# Interface mutations in a minibinder against the UPF0102 protein KDB62_08500

The target is KDB62_08500, a UPF0102 family protein from a Solirubrobacterales bacterium.

Target sequence: MTDPRRRTGRSAEQICARRLSRRGWQILARNWAIRAGELDLIARAGTTLVIVEVKSTHSGLRLGPTAPALAVGPDKQRRIRRLAAAWLATHGRKLAYRDVRFDVVGIRFDHDGEVASYEHLEDAF

Starting sequence of the 64-residue minibinder: RFRFLVDDESLSPEERQNIIWELNILRLLNSDGDPPPSREQVKDFLPAVRAIAEELWAEWEASQ

A model of the two together, with the target as the first chain:
């Protein structure tokens, strides 16, 4: 069964990838997975390799609109860093960049499945 | 600070990218209270990058 957001032909990761592309970022990988885990998006912004964690929520809550929390816990930060190192070991030797950065993007969807908010926290951890 | 390793004008583009690659892997593996990568994990890295790894080990040991 697919995520309800994907029934409309879009997912949070697809929306993020499109918006980053419109900003001139090159999308290098989506949902890159190995036995140890998964990275949501890997992109290049100028001379920076950016690992993007995508978080989303739906506005089904009666408390009013809220953006998803953008914090990533220490254990997940460590896992993402190790996955990024694994990706670099297999894909990064010939790629032009100077540094690596971790961003978090939060997307809130309304009841109709439209984007109600989009937040991008650069250099989140 | 290790920026001077990648800004050396005598480096070919390939040499510069190899140093960038090695430094970023070293940084990513040296995070959040973990010990730095072992000598075995970086044995094939360039001498200048291995020297950085030794400095990280000394700092980590001093903080224990």
């Amino acid at each position: 069964m697919t995520d309800p957001r994907r029934r409309t032909g879009r997912s949070a990761e697809q929306i993020c990838a499109r918006r980053l592309s419109r900003r001139g970022w090159q999308i290098l990988a989506r949902n890159w997975a190995i036995r140890a885990g998964e990275l949501d998006l890997i992109a290049r912004a100028g001379t920076t390799l950016v690992i993007v964690e995508v978080k989303s929520t739906h506005s089904g809550l009666r408390l009013g609109p809220t953006a998803p929390a953008l914090a990533v816990g220490p254990d997940k930060q460590r896992r993402i860093r190790r996955l990024a190192a694994a990706w670099l070991a297999t894909h990064g030797r010939k790629l032009a960049y100077r540094d690596v950065r971790f961003d978090v993007v939060g997307i809130r969807f309304d009841h109709d499945g439209e984007v109600a908010s989009y937040e991008h926290l650069e250099d989140a951890f | 600070r290790f920026r001077f390793l990648v800004d050396d004008e005598s480096l070919s583009p390939e040499e510069r990218q190899n140093i960038i690659w090695e430094l970023n892997i070293l940084r990513l593996l040296n995070s959040d209270g973990d010990p730095p990568p072992s000598r075995e994990q970086v044995k094939d890295f360039l001498p200048a990058v291995r020297a950085i790894a030794e400095e990280l080990w000394a700092e980590w040991e001093a903080s224990q």

The target's site comprises a helical face from R78 to A89, a loop from G92 to R98, and the strand residues D99, V100 and F102. The binder meets it mainly through helix 2 and the following loop. All structures and binding effects described here are computed, and none has been measured. Each variant is made from the running best and compared with it.

## The binder loop and helix 2

D34E is computed to be neutral and is not kept. In the binder loop, D34 forms salt bridges with target R78 and R82, and glutamate reproduces them. The flexible arginines probably accommodate the extra methylene group.

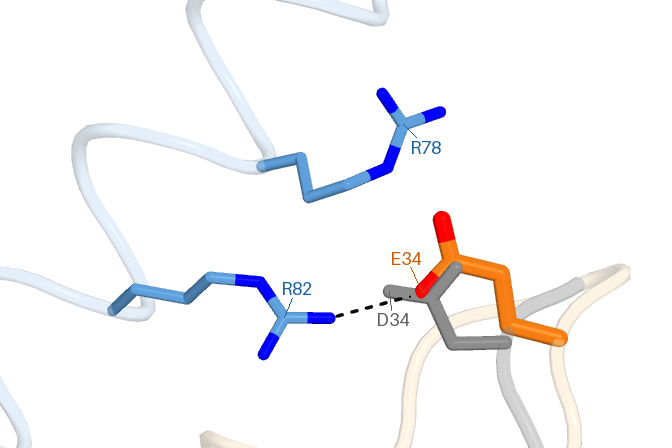
D34E beside target R78 and R82, with the old side chain in gray, the new one in orange and target residues in blue. Throughout, dashed lines are the polar contacts of just the one model drawn; the text follows the consensus of the predictions, so the two can differ.

The variant I20W+W21Y+D32Q is computed to be strongly unfavorable. In the starting helix 2, I20 lies against target Y97 and R98, while W21 rests on L88, A89, G92 and R93 and hydrogen-bonds to the L88 backbone. Binder loop residue D32 only grazes target R78. The variant cannot be placed reliably on the target, so crowding at 20 and loss of the indole at 21 are only possible causes.

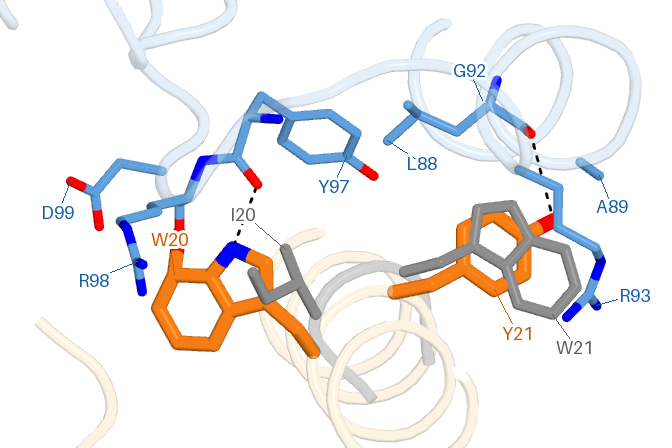
W21Y and I20W with target L88, A89, G92, R93 and Y97 to D99.

S31I is computed to be favorable and becomes the running best. Serine in the binder loop makes only marginal contact with target R81, whereas isoleucine lies against R78, R81 and R82. Binder N24 also gains contact with target Y97. Arginine carries its charge on a hydrocarbon stem, and covering these stems plausibly explains the gain.

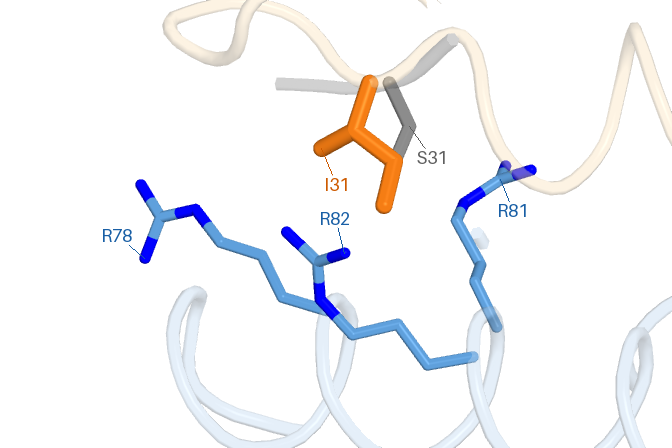
S31I among target R78, R81 and R82.

In helix 2, I20L is computed to be favorable and is carried forward. Isoleucine sits against target Y97 and R98, while leucine merely brushes them and A96. Nearby, binder Q17 gains contact with A96, binder N24 shifts its hydrogen bond from the backbone of R98 to that of Y97, and binder R3 approaches the similarly charged R98. These mixed changes do not clearly explain the improvement.

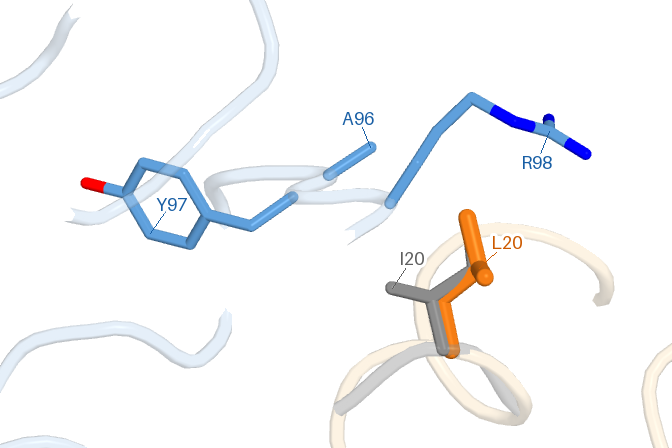
I20L next to target A96, Y97 and R98.

The loop mutation I31G is computed to be unfavorable. Glycine gives up the contacts of isoleucine with target R78, R81 and R82, and may also loosen the loop. Binder Q17, N24 and R27 find new hydrogen bonds to the target backbone, but these apparently do not compensate.

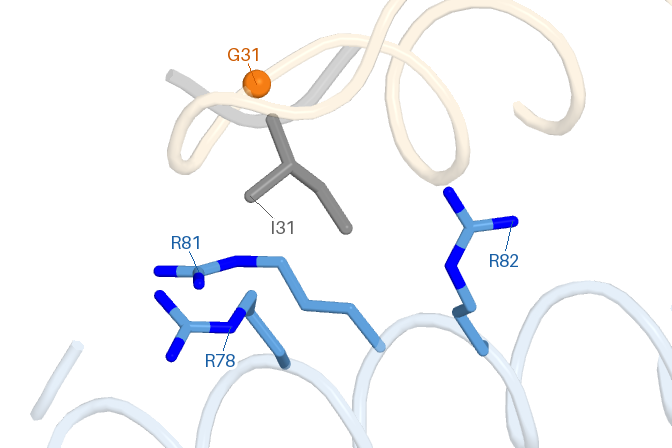
I31G with target R78, R81 and R82.

## The target's strand and helical face

R3W, in helix 1, is computed to make little difference, so arginine stays. Binder R3 forms a salt bridge with target D99 and a hydrogen bond to the R98 backbone, but also lies near the positive charge of R98. Tryptophan only skims R98, so lost attraction and relieved repulsion may roughly cancel.

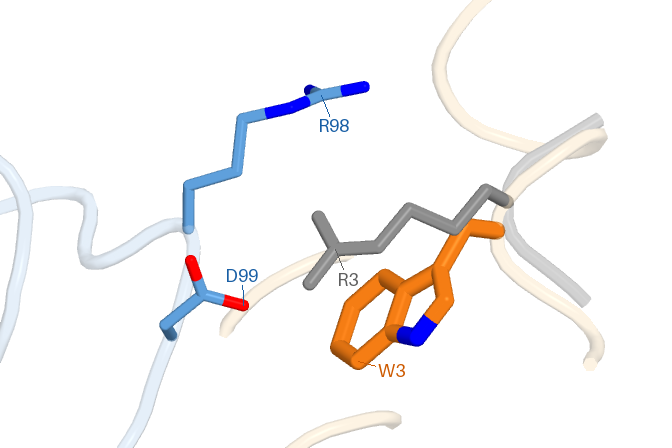
R3W near target R98 and D99.

The effect of L29Y is computed to be strongly unfavorable. From helix 2, L29 rests on target R82 and A85, and with tyrosine no dependable binding arrangement emerges. A larger ring with a polar tip probably fits poorly this close to the target helix.

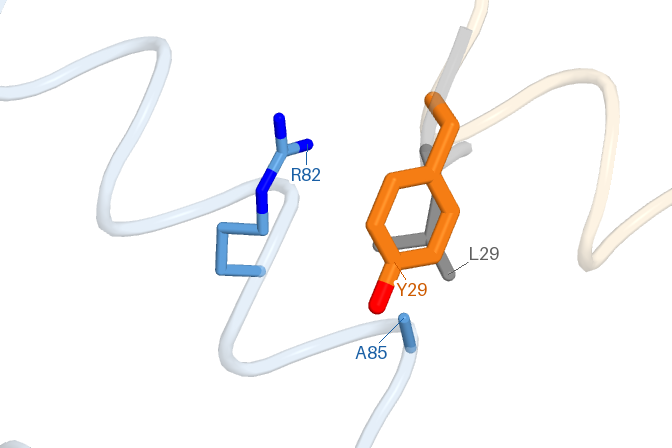
L29Y facing target R82 and A85.

D34I is computed to be highly unfavorable. It removes the loop carboxylate that pairs with target R78 and R82, and the binder's placement becomes uncertain. Since glutamate is tolerated here, negative charge appears to matter more than exact length.

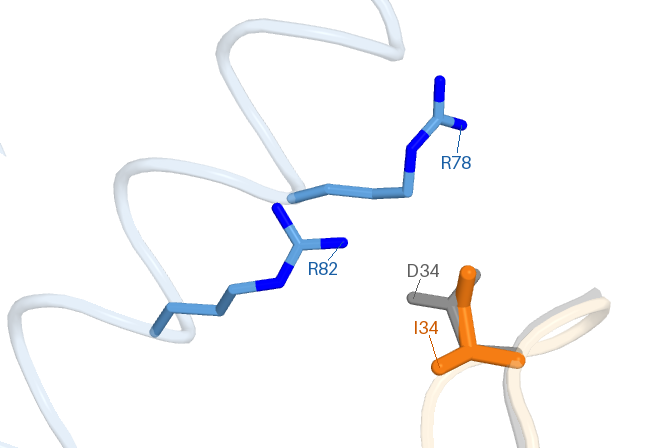
D34I alongside target R78 and R82.

Shortening a helix 2 side chain through L28V is computed to be favorable, giving a new running best. Valine keeps the contacts of leucine with target A84, A85, V100 and F102 and adds L88, while its backbone hydrogen-bonds to R81. The backbone of binder D32 loses its bond to target R78. The smaller residue may let the helix settle closer to this hydrophobic patch, outweighing valine's modest helix propensity.

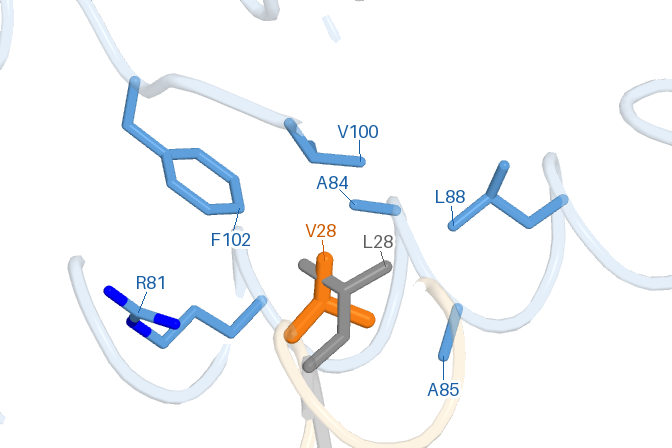
L28V with target R81, A84, A85, L88, V100 and F102.

N24E is computed to be unfavorable by a wide margin. In helix 2, N24 touches target V100 and hydrogen-bonds to the Y97 backbone, whereas the glutamate variant yields no trustworthy model of the complex. Unlike an amide, a carboxylate cannot donate a hydrogen bond, and placing it near target D99 may add a further cost.

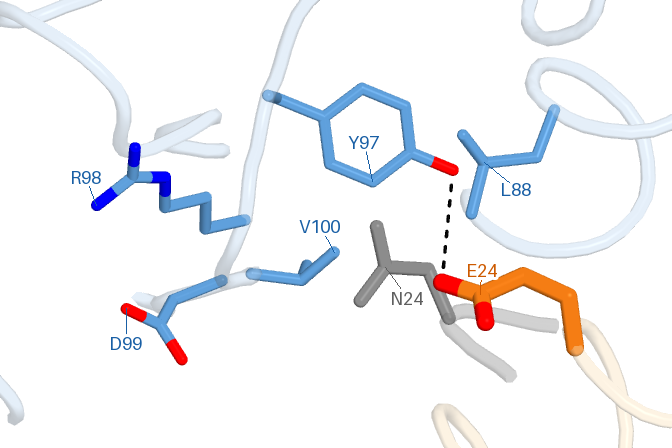
N24E with target L88 and Y97 to V100.

Together, D7S+N18I+L29R are computed to be strongly unfavorable. Serine at 7 in helix 1 loses a faint contact with target R98, and position 18 in helix 2 grazes target R93 as before. Arginine at 29 keeps target A85 but loses R82, while binder N24 and R27 lose hydrogen bonds to the target backbone. Repulsion from the arginine-rich target helix is plausible, although the variant does not isolate L29R.

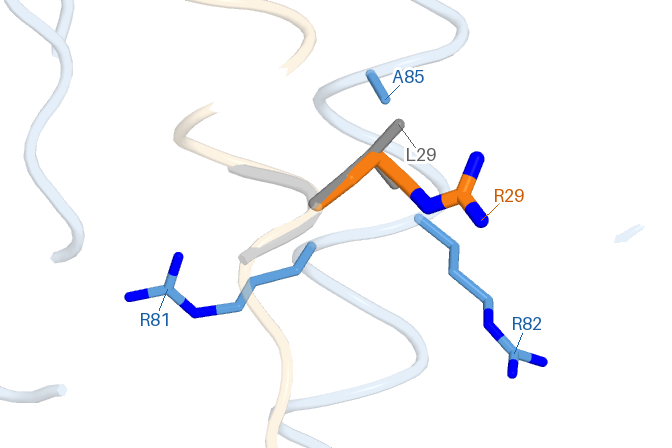
L29R opposite target R81, R82 and A85.

## The charged rim and the hydrophobic center

The single mutation D7Q is computed to be unfavorable. Binder D7 is only in light contact with target R98 at this stage, and glutamine has no persistent partner. So small a contact explains little, but the loss of longer-range attraction to a positive site may contribute.

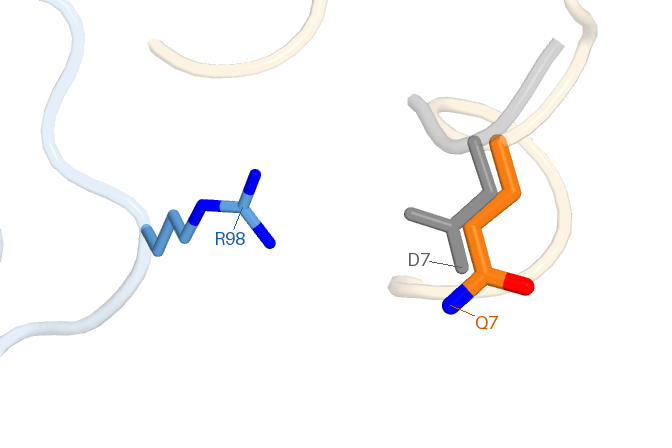
D7Q near target R98.

In the binder loop, I31E is computed to be strongly unfavorable. Glutamate lies against target R78 and R81 as isoleucine does, but binder D34 loses its salt bridge to target R82. Although an acid might seem suited to these arginines, it may compete with D34 in an already acidic loop and cover their stems less well.

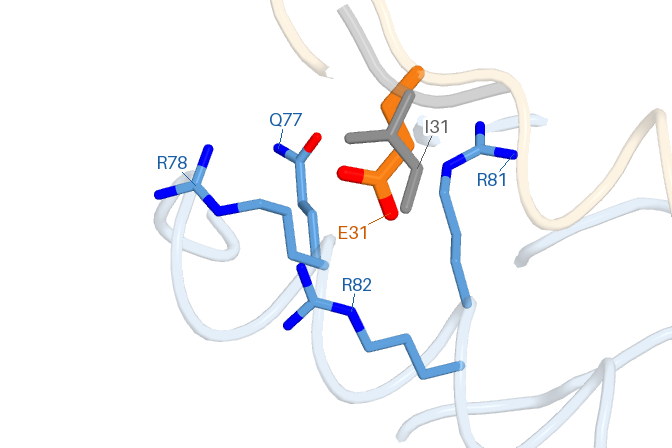
I31E with target Q77, R78, R81 and R82.

N18R+L20I+R27K, all in helix 2, is computed to be favorable and becomes the running best. Binder R27 hydrogen-bonds to the target backbone at R98, whereas K27 does so at V100 and adds a salt bridge with D99. Binder I20 trades leucine's contact with target A96 for Y97 and R98, and binder N24 settles against Y97 and D99, bonding to the R98 backbone. Binder R18 brings a potentially repulsive charge near target R93. Closer engagement of the strand may underlie the gain, but no single mutation can be credited.

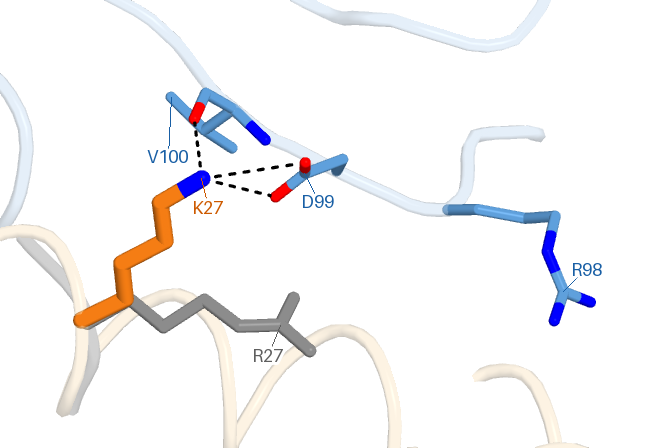
R27K beside target R98, D99 and V100.

The reversion V28L is computed to be unfavorable. Leucine loses contact with target L88, the binder backbone at 27 and 28 no longer bonds to target R81, and binder N24 loses its hydrogen bond to the target V100 backbone. Binder I25 and I31 gain contacts with target A89 and R82, respectively, yet the result again suggests that valine seats the helix better.

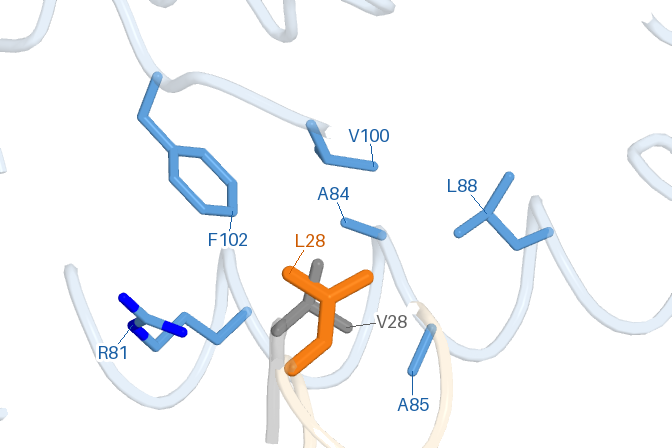
V28L with target R81, A84, A85, L88, V100 and F102.

Repeated in this background, I20L is computed to be neutral, and isoleucine remains. Leucine keeps target R98 but loses Y97, and the salt bridge from binder D7 to R98 disappears. As before, binder Q17 reaches target A96 and binder N24 switches its bond to the Y97 backbone. The preference at 20 thus seems to depend on context, and the gain from N18R+L20I+R27K probably owes more to one or both of the other mutations.

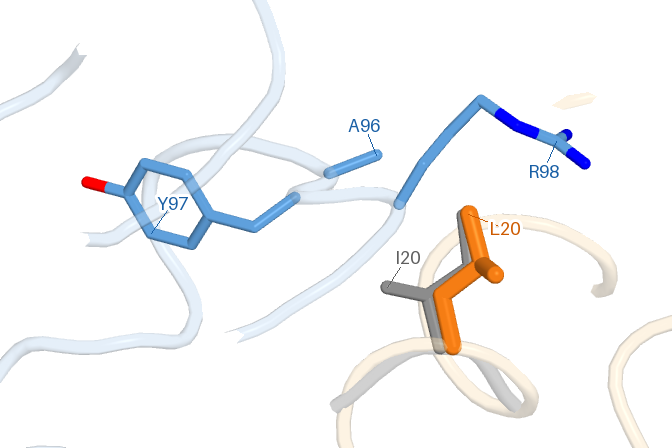
I20L with target A96, Y97 and R98.

## The interface as a whole

The overall best design carries N18R+R27K+L28V+S31I. It is computed to be far more favorable than the start, and its interface is predicted with confidence.

Final sequence: RFRFLVDDESLSPEERQRIIWELNILKVLNIDGDPPPSREQVKDFLPAVRAIAEELWAEWEASQ

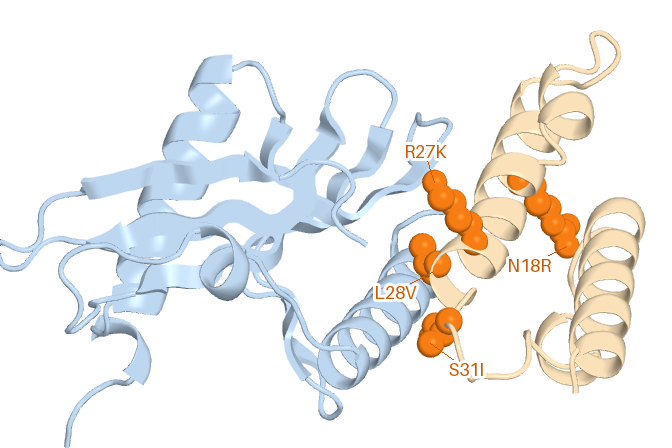
The final complex, with the target in pale blue, the binder in pale orange and side chains that differ from the start as orange spheres.

The predictions favor a binder helix with compact nonpolar residues against the target's hydrophobic center: valine rather than leucine at 28, and leucine at 29. In the binder loop, they favor isoleucine at 31 against target R78 and R81, with either acid at 34 to pair with R78 and R82. Along the target's loop and strand, the favored design uses an acid at 7, isoleucine or leucine at 20, and a hydrogen-bonding asparagine at 24. Binder W21 and K27 also carry contacts there, although neither is tested alone.

The predictions disfavor tyrosine at 29, glycine at 31, glutamate at 24 or 31, and removal of the charge at 7 or 34. Tryptophan at 20, tyrosine at 21 and arginine at 29 are suspect only from combined variants. Although the site is rich in arginine, negative charge is predicted to help only at particular positions on its rim, with close nonpolar fit and backbone hydrogen bonds favored in between.